# Designing an antibody Fv against ExbD

The target is the biopolymer transporter ExbD from Burkholderiales, possibly just one domain of it.

Target sequence: MAQGVKVDLPQAKALNEDKPPIAVSFARDGKAYVGKTAVDATQLLPAIEREASGDRTRRVEIRGDKALAYGRVIEAMGEISAAGYGRIALVSEPPGGQ

Starting Fv, with heavy (HC) and light (LC) chains each numbered sequentially: VH: EVQLVESGGGLVQPGRSLRLSCTTSGFTFSVYYISWFRQAPGKGLEWVGFILLKAVDSTAEYAAFVKGRFTISRDDSRSIAYLQMTSLKPEDTAVYYCSRLDLKDEGKEYWGQGTLVTVSS VL: DILMTQTPLSLSVTPGQPASISCKSSQSLLDSMGYTLLYWYLQKPGQSPQLLIYEASNRASGVPERFSGSGSGTDFTLKIRRVEAEDVGVYYCMQASLSTHTFGQGTKVEIK

The predicted pose of the binder on its target:
């Protein structure tokens, strides 16, 4: 099982249980995904907001090949941060999707 | 309106340390990554490194020739990025630039005017 | 690391004549989303670098139409249809990725 470079936060606060992160993927098929739902650039943030249900303390994970999709990763992290999400992780996925 | 200003350059002896500042204004600093570049006198441009957003844990990446000697940091409350240089060598002599690169389809990029670092005995 | 090679390193041009600068990368610059991560900069004498072309072929805001970029994969070209006096300076190509950014050596353009 190949692992990307991932920086995990310390354990969740004792008072609250962290939900799973909202997954944003930039796949080799040229599409972006929020969870399993394919989205275009105009739908990326709306889809994240739907998954978050108004909770901007949710973690967002941006997944993709580090050497690929650079421009889209830079755009996405800026847009997501501007919307008030302060917990974003960049996760490299193994090449070749095996 | 958008402005980046480098400061802290000067003459230093080999083996010493120096911290450069990139003071920014006119944009929301917290949602942009900041890059450092350098240019030795009469030479070409070189990338030094960058620092990502605070929301992305301020992750930094560095060129191989400065890794372990230089550290990039950011203070979002003051809208300042820093380049901490240690173990300076004569080949580190250059004008250092900070930049807000915008790789979006608008192509709006902003560079500071540079600050000269001279490493010499 | 991705090596970026520019040719020529120096170019003297009569005003009003075309100029062409080549940039070759050691690896493909095409990302998984179909974008080409190749950028062209001009550094005019005494100034900071300024972006001319992003993603191989798109002119940055405010860049005159006489500048055009082309190419894909590993081979890229910057063209100036009719060189003007204000176009003098050093032109750089750059690749960008989440791990590194790399410049070519630069091409100095002078008016003859």
């Amino acid at each position: 099982m190949a692992q990307g470079v991932k920086v995990d936060l310390p354990q969740a606060k004792a008072l609250n249980e962290d939900k799973p992160p909202i997954a944003v993927s930039f796949a080799r098929d040229g599409k972006a995904y929020v969870g399993k739902t394919a989205v275009d650039a105009t739908q990326l943030l709306p889809a994240i907001e739907r998954e978050a249900s108004g909770d901007r303390t949710r973690r967002v994970e941006i997944r993709g090949d580090k050497a690929l999709a650079y421009g889209r990763v830079i755009e996405a992290m800026g847009e997501i941060s501007a919307a008030g999400y302060g917990r974003i992780a960049l996760v490299s996925e193994p090449p070749g999707g095996q | 309106e958008v402005q980046l200003v480098e400061s802290g350059g000067g003459l230093v002896q080999p083996g010493r340390s120096l911290r450069l500042s990139c003071t920014t204004s006119g944009f929301t600093f917290s949602v942009y990554y900041i890059s450092w570049f350098r240019q030795a006198p009469g030479k070409g441009l070189e990338w030094v490194g960058f620092i990502l957003l605070k929301a992305v844990d301020s992750t930094a990446e560095y060129a191989a020739f400065v890794k372990g000697r230089f550290t990039i940091s950011r203070d979002d409350s003051r809208s300042i990025a820093y380049l901490q240089m240690t173990s300076l060598k004569p080949e580190d002599t250059a004008v250092y630039y900070c930049s807000r690169l915008d790789l979006k389809d608008e192509g709006k990029e902003y560079w500071g005017q540079g600050t000269l670092v001279t490493v010499s005995s | 690391d991705i090596l970026m090679t520019q040719t020529p390193l120096s170019l003297s041009v009569t005003p009003g004549q075309p100029a062409s600068i080549s940039c070759k990368s050691s690896q493909s610059l095409l990302d998984s989303m179909g974008y080409t991560l190749l950028y062209w900069y001009l550094q005019k004498p005494g100034q900071s670098p300024q972006l001319l072309i992003y993603e191989a072929s798109n002119r940055a805001s405010g860049v005159p139409e006489r500048f055009s970029g082309s190419g894909s994969g590993t081979d890229f070209t910057l063209k100036i249809r009719r060189v003007e006096a204000e176009d003098v300076g050093v032109y750089y190509c750059m690749q960008a990725s989440l791990s590194t950014h790399t410049f070519g050596q630069g091409t100095k353009v002078e008016i003859k």

All structures and outcomes here are model predictions, and none comes from an experiment.

## Trial 1: LC S97T + LC S99Q

With these CDR-L3 changes in place, the target is predicted to be engaged better than by the starting design. LC S97 only grazes target Y70, whereas threonine, with its extra methyl group, rests against target A67. LC position 99 barely reaches target K66 either way, and LC M33 loses touch with target R72. The threonine contact could explain the gain, but neither change is tested alone. The pair becomes the baseline.

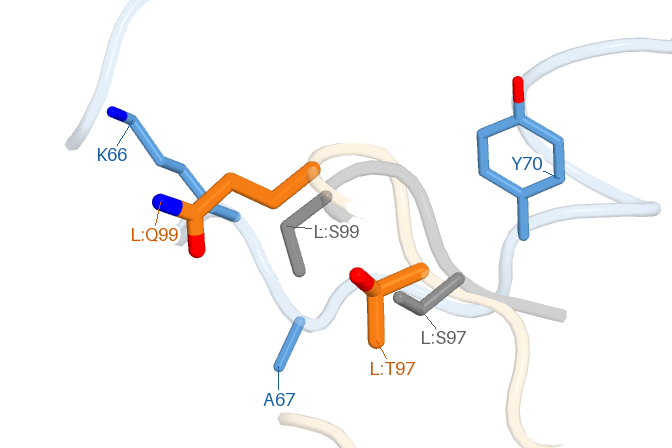
LC S97T and LC S99Q near target K66, A67 and Y70, with old side chains gray, new ones orange and target residues blue. Throughout, dashed lines are the polar contacts of just the one model drawn; some don't hold up in repeat predictions, and the text doesn't count them.

## Trial 2: LC H101L

Binding to the target is modelled for LC H101L, and the result is a large loss relative to the baseline. The CDR-L3 histidine lies against the ring of target Y70. The leucine variant cannot be placed reliably on the target, so there are no new contacts to explain the loss. Histidine stays.

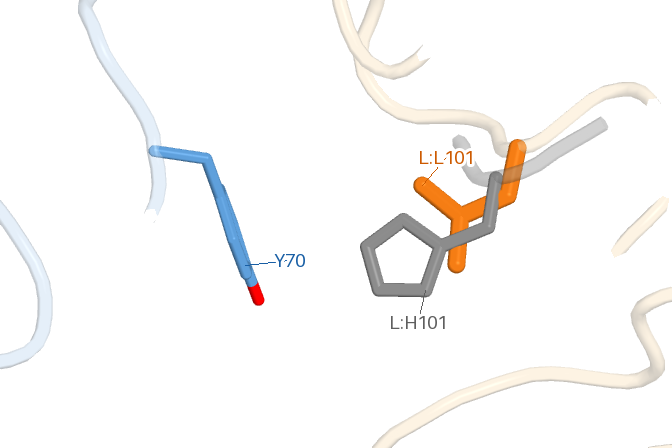
LC H101L laid onto the earlier design's pose, beside target Y70.

## Trial 3: HC L53F + LC L37A + LC A56D + LC T100S

This set, compared with the baseline, is predicted to enhance affinity. In CDR-H2, HC F53 keeps leucine's contact with target M77 and offers that helix residue a broader nonpolar face. In CDR-L1, LC A37 retains target A69 but gives up L68. LC positions 56 and 100 make no consistent contact before or after.

Elsewhere, LC S32 gains a hydrogen bond to the target A27 backbone, LC M33 reaches target K31, and HC L103 meets target G71. HC V31 leaves target S81 and A82, and HC V56 leaves target L90. This suggests that the Fv settles differently, though no single change can take the credit. All four carry forward.

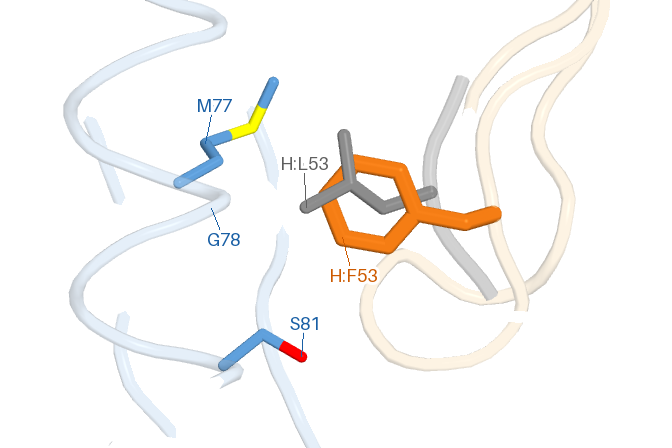
HC L53F with target M77, G78 and S81.

## Trial 4: LC M33L

The predicted effect of LC M33L is unfavorable relative to the baseline. This CDR-L1 methionine lies across target F26, G30, K31 and A32, around a turn between strands. Leucine keeps F26 and G30 and picks up L68, but loses K31 and A32. A flexible, unbranched chain probably follows this surface better, and methionine stays.

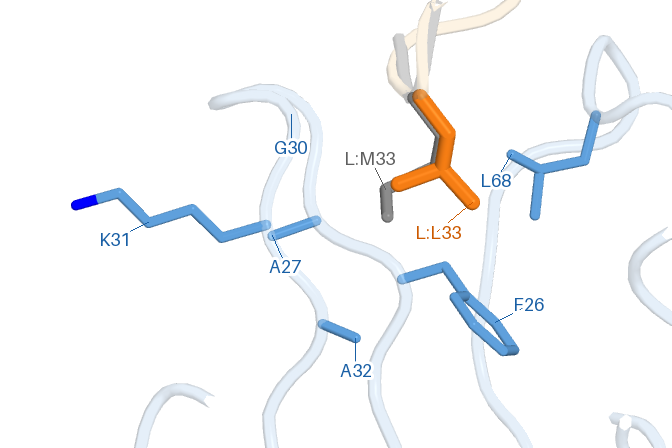
LC M33L with target F26, G30, K31, A32 and L68.

## Trial 5: LC H101L

On the present background, the LC H101L variant is predicted to be a stronger binder than the baseline. Leucine contacts target Y70 as histidine does, but with a wholly nonpolar side chain. HC L52 gains target I74 and HC F53 gains target G78, while HC Y33 and HC L103 lose Y70.

The same change fared very poorly in trial 2, so its value appears to depend on the trial 3 changes, one of them next door at LC position 100. The contacts don't show which matters. Leucine joins the baseline.

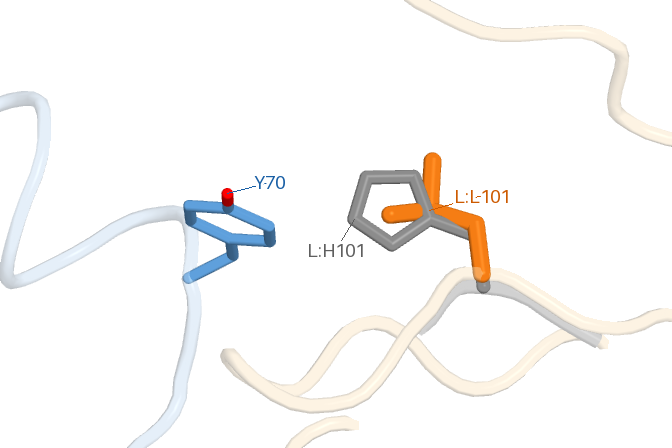
LC H101L beside target Y70.

## Trial 6: LC D31E

With LC D31E in place, the target is predicted to be engaged about as well as by the baseline. The CDR-L1 aspartate touches target L68 and hydrogen-bonds to the A69 backbone. Glutamate keeps both interactions and also leans on A69. Either carboxylate seems able to serve here, and the extra length brings no clear benefit, so aspartate stays.

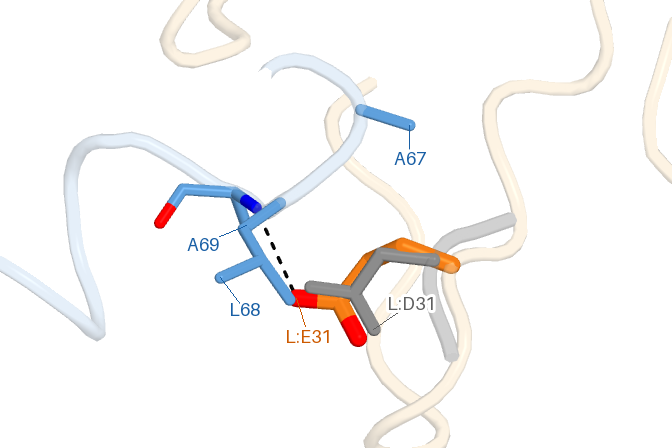
LC D31E with target A67, L68 and A69.

## Trial 7: HC L52R + HC V56W

Modelled binding for this CDR-H2 pair shows a large loss relative to the baseline. HC L52 sits against target I74, and HC V56 against target M77 and I88. The variant has no trustworthy pose. Arginine would bring charge to a hydrophobic patch and tryptophan might crowd it, but their effects can't be separated. Both are dropped.

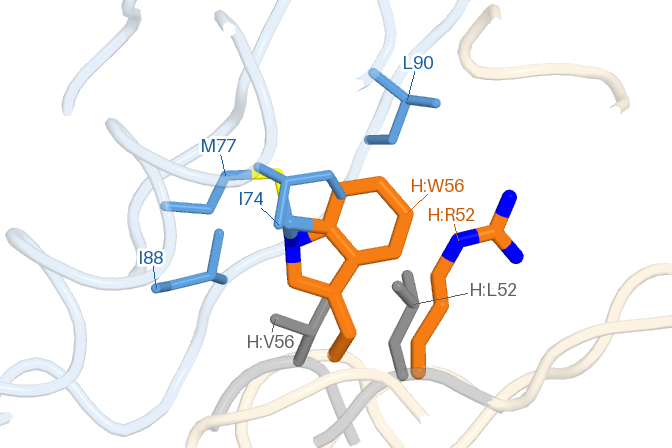
HC V56W and HC L52R with target I74, M77, I88 and L90.

## Trial 8: LC M33W

LC M33W, compared with the baseline, is predicted to reduce affinity. Tryptophan keeps methionine's contacts with target F26, G30, K31 and A32 and extends to A41, so lost contacts aren't the explanation. Taken with the leucine result, this suggests that the site prefers a slender, adaptable side chain to a branched or bulky one. Methionine stays.

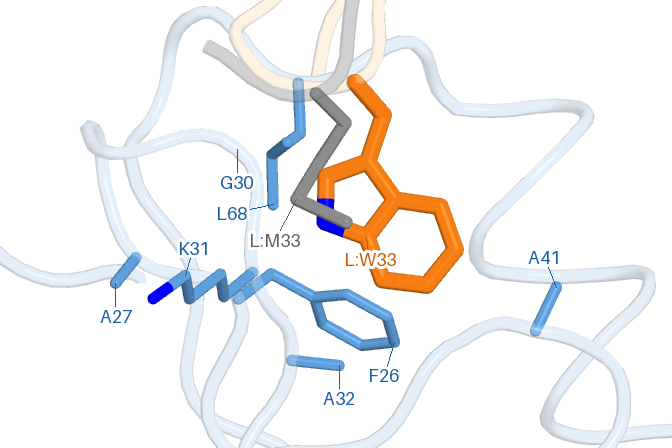
LC M33W with target F26, G30, K31, A32 and A41.

## Trial 9: HC V56Y + LC S32Q

The predicted effect of this pair is strongly unfavorable against the baseline. HC Y56 retains valine's contacts with target M77 and I88 and adds a hydrogen bond to the M77 backbone. LC S32 touches target R28 and bonds to the A27 backbone. Glutamine bonds to the F26 backbone instead, while touching A27, R28 and L68.

HC L52 loses target I74, and HC D105 moves away from the like charge of target E75. Much of this looks harmless or helpful, so the contacts don't readily explain the loss. The larger side chains may disturb the overall fit. Neither is kept.

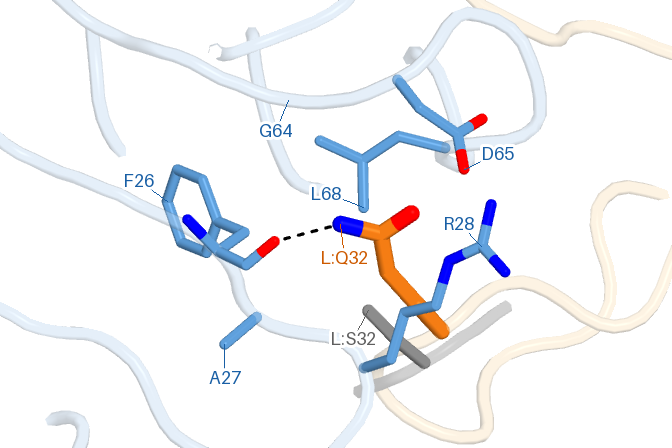
LC S32Q with target F26, A27, R28 and L68.

## Trial 10: LC D31I + LC L98A

This variant is predicted to be a far weaker binder than the baseline, and its placement on the target is uncertain. LC L98, in CDR-L3, nestles among target K66, L68, Y70, V73, L90 and S92, and forms backbone-to-backbone hydrogen bonds with K66 and L68. Alanine would leave much of that space empty, while isoleucine at LC position 31 cannot make aspartate's hydrogen bond to target A69. Either could be responsible, and both are dropped.

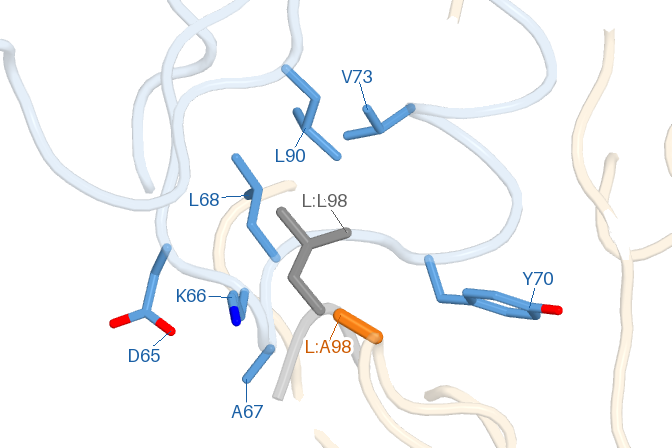
LC L98A with target K66, L68, Y70, V73 and L90.

## Trial 11: HC Y33R + HC F50P + LC D31L + LC L98P

With these changes in place, the target is predicted to be engaged far worse than by the baseline. No reliable pose emerges. The changes replace the aromatic contacts of HC Y33 with target I74 and HC F50 with target Y70, and remove the LC D31 carboxylate. Proline at LC position 98 also lacks a backbone NH, which could disrupt pairing with the target's K66–L68 loop. The blame can't be assigned, and none is kept.

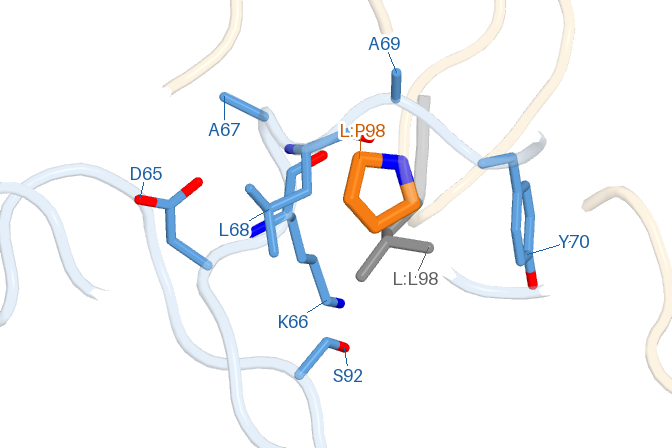
LC L98P laid onto the earlier design's pose, with target K66, A67, L68 and Y70.

## Trial 12: LC L101F

For LC L101F, computed binding is roughly at parity with the baseline. Phenylalanine meets target Y70 as leucine does, while HC F53 loses target G78. On this background, either nonpolar side chain appears adequate, with no evident reward for a ring. Leucine stays.

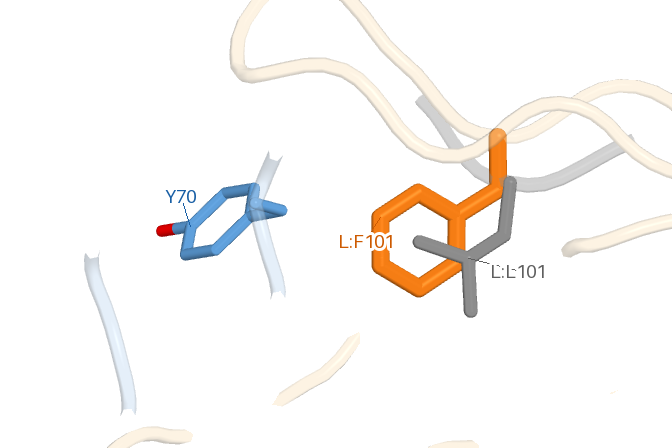
LC L101F beside target Y70.

## Trial 13: LC Y35N

LC Y35N, compared with the baseline, is predicted to roughly preserve affinity. Both tyrosine and the smaller asparagine touch target R72 from CDR-L1, so the aromatic ring seems dispensable. With no clear gain, tyrosine stays.

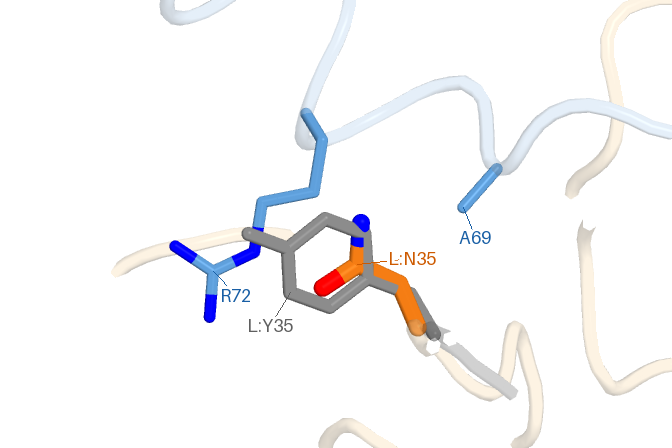
LC Y35N with target A69 and R72.

## Trial 14: HC Y33R + HC L103Y

The predicted effect of these changes is strongly unfavorable relative to the baseline. In CDR-H1, arginine still touches target I74, but puts a charge by that hydrophobic residue. In CDR-H3, HC L103 rests on target G71, whereas tyrosine finds no stable partner.

HC L52 loses target I74, HC A55 gains contact with target I88, and HC D105 moves away from target E75. A poorer fit along the helix is plausible, though either change could cause it. Both are dropped.

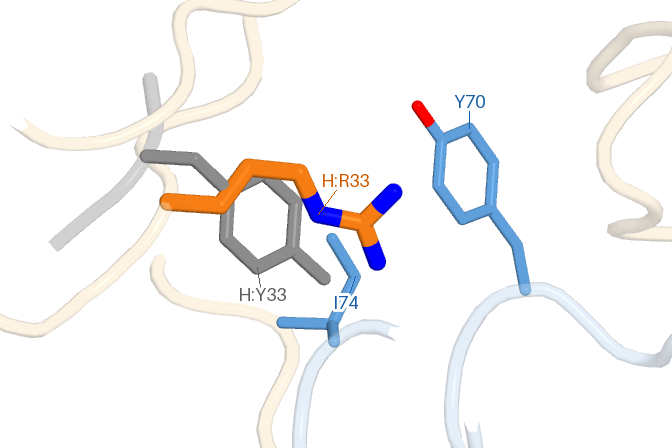
HC Y33R with target Y70 and I74.

## Trial 15: LC D31M

The LC D31M variant is predicted to be a far weaker binder than the baseline. Methionine spreads over target A67, L68 and A69 but loses the hydrogen bond to the A69 backbone. LC S32 also loses its bond to target A27, and HC K104 leaves target E75. New contacts from HC A55 to target I88 and LC Y35 to target A69 apparently don't compensate.

Since glutamate is tolerated and every variant with a nonpolar residue here fares badly, the hydrogen bond probably matters more than added packing. Aspartate stays.

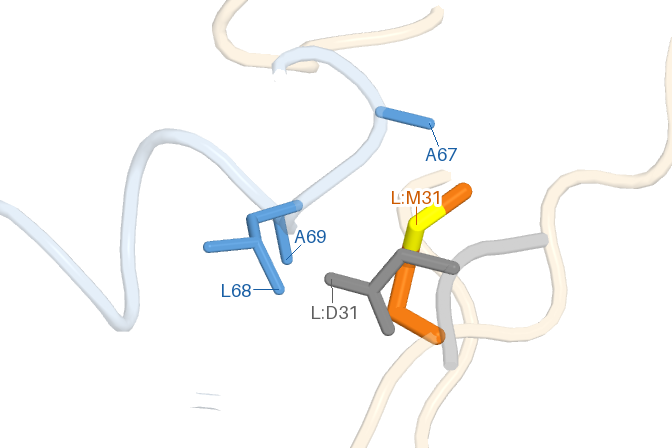
LC D31M with target A67, L68 and A69.

## The best design

The best design is the one from trial 5, carrying HC L53F + LC L37A + LC A56D + LC S97T + LC S99Q + LC T100S + LC H101L. It is predicted to bind far better than the starting Fv, with a confidently modelled interface.

Final sequence: VH: EVQLVESGGGLVQPGRSLRLSCTTSGFTFSVYYISWFRQAPGKGLEWVGFILFKAVDSTAEYAAFVKGRFTISRDDSRSIAYLQMTSLKPEDTAVYYCSRLDLKDEGKEYWGQGTLVTVSS VL: DILMTQTPLSLSVTPGQPASISCKSSQSLLDSMGYTALYWYLQKPGQSPQLLIYEDSNRASGVPERFSGSGSGTDFTLKIRRVEAEDVGVYYCMQATLQSLTFGQGTKVEIK

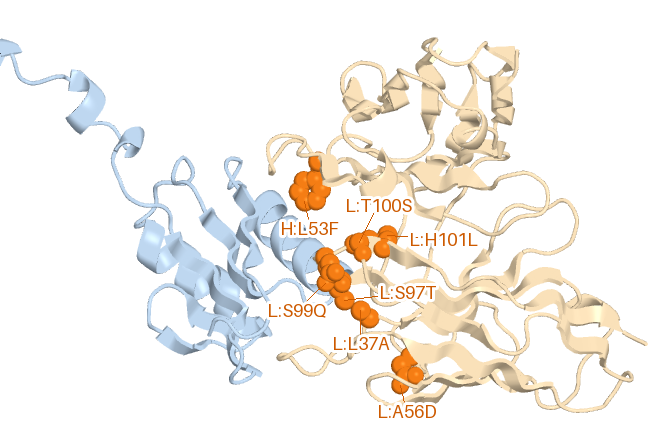
The final complex, with the target pale blue, the binder pale orange and side chains that differ from the start shown as orange spheres.

## What the predictions favor

The models favor a CDR-L3 whose backbone pairs with target K66, L68 and Y70, with LC L98 filling the space by target V73 and L90. At LC position 101, leucine or phenylalanine suits target Y70 on the final background, though leucine's benefit depends on context.

In CDR-L1, they favor an acidic residue at position 31 to bond to the target A69 backbone, and methionine at 33 for the turn beside target F26. LC S32 bonds to target A27. LC position 35 tolerates asparagine beside target R72, which also forms a salt bridge with LC E55.

On the heavy chain, the favored design covers target G71, I74, M77 and I88 with the largely nonpolar side chains of Y33, L52, F53, V56 and L103, while HC A55 pairs with the target I88 backbone.

The predictions argue against a nonpolar residue at LC position 31, and against leucine or tryptophan at LC position 33. Arginine near target I74, large rings at HC positions 56 and 103, glutamine at LC position 32 and replacing LC L98 also look risky, though these were tested only in combinations.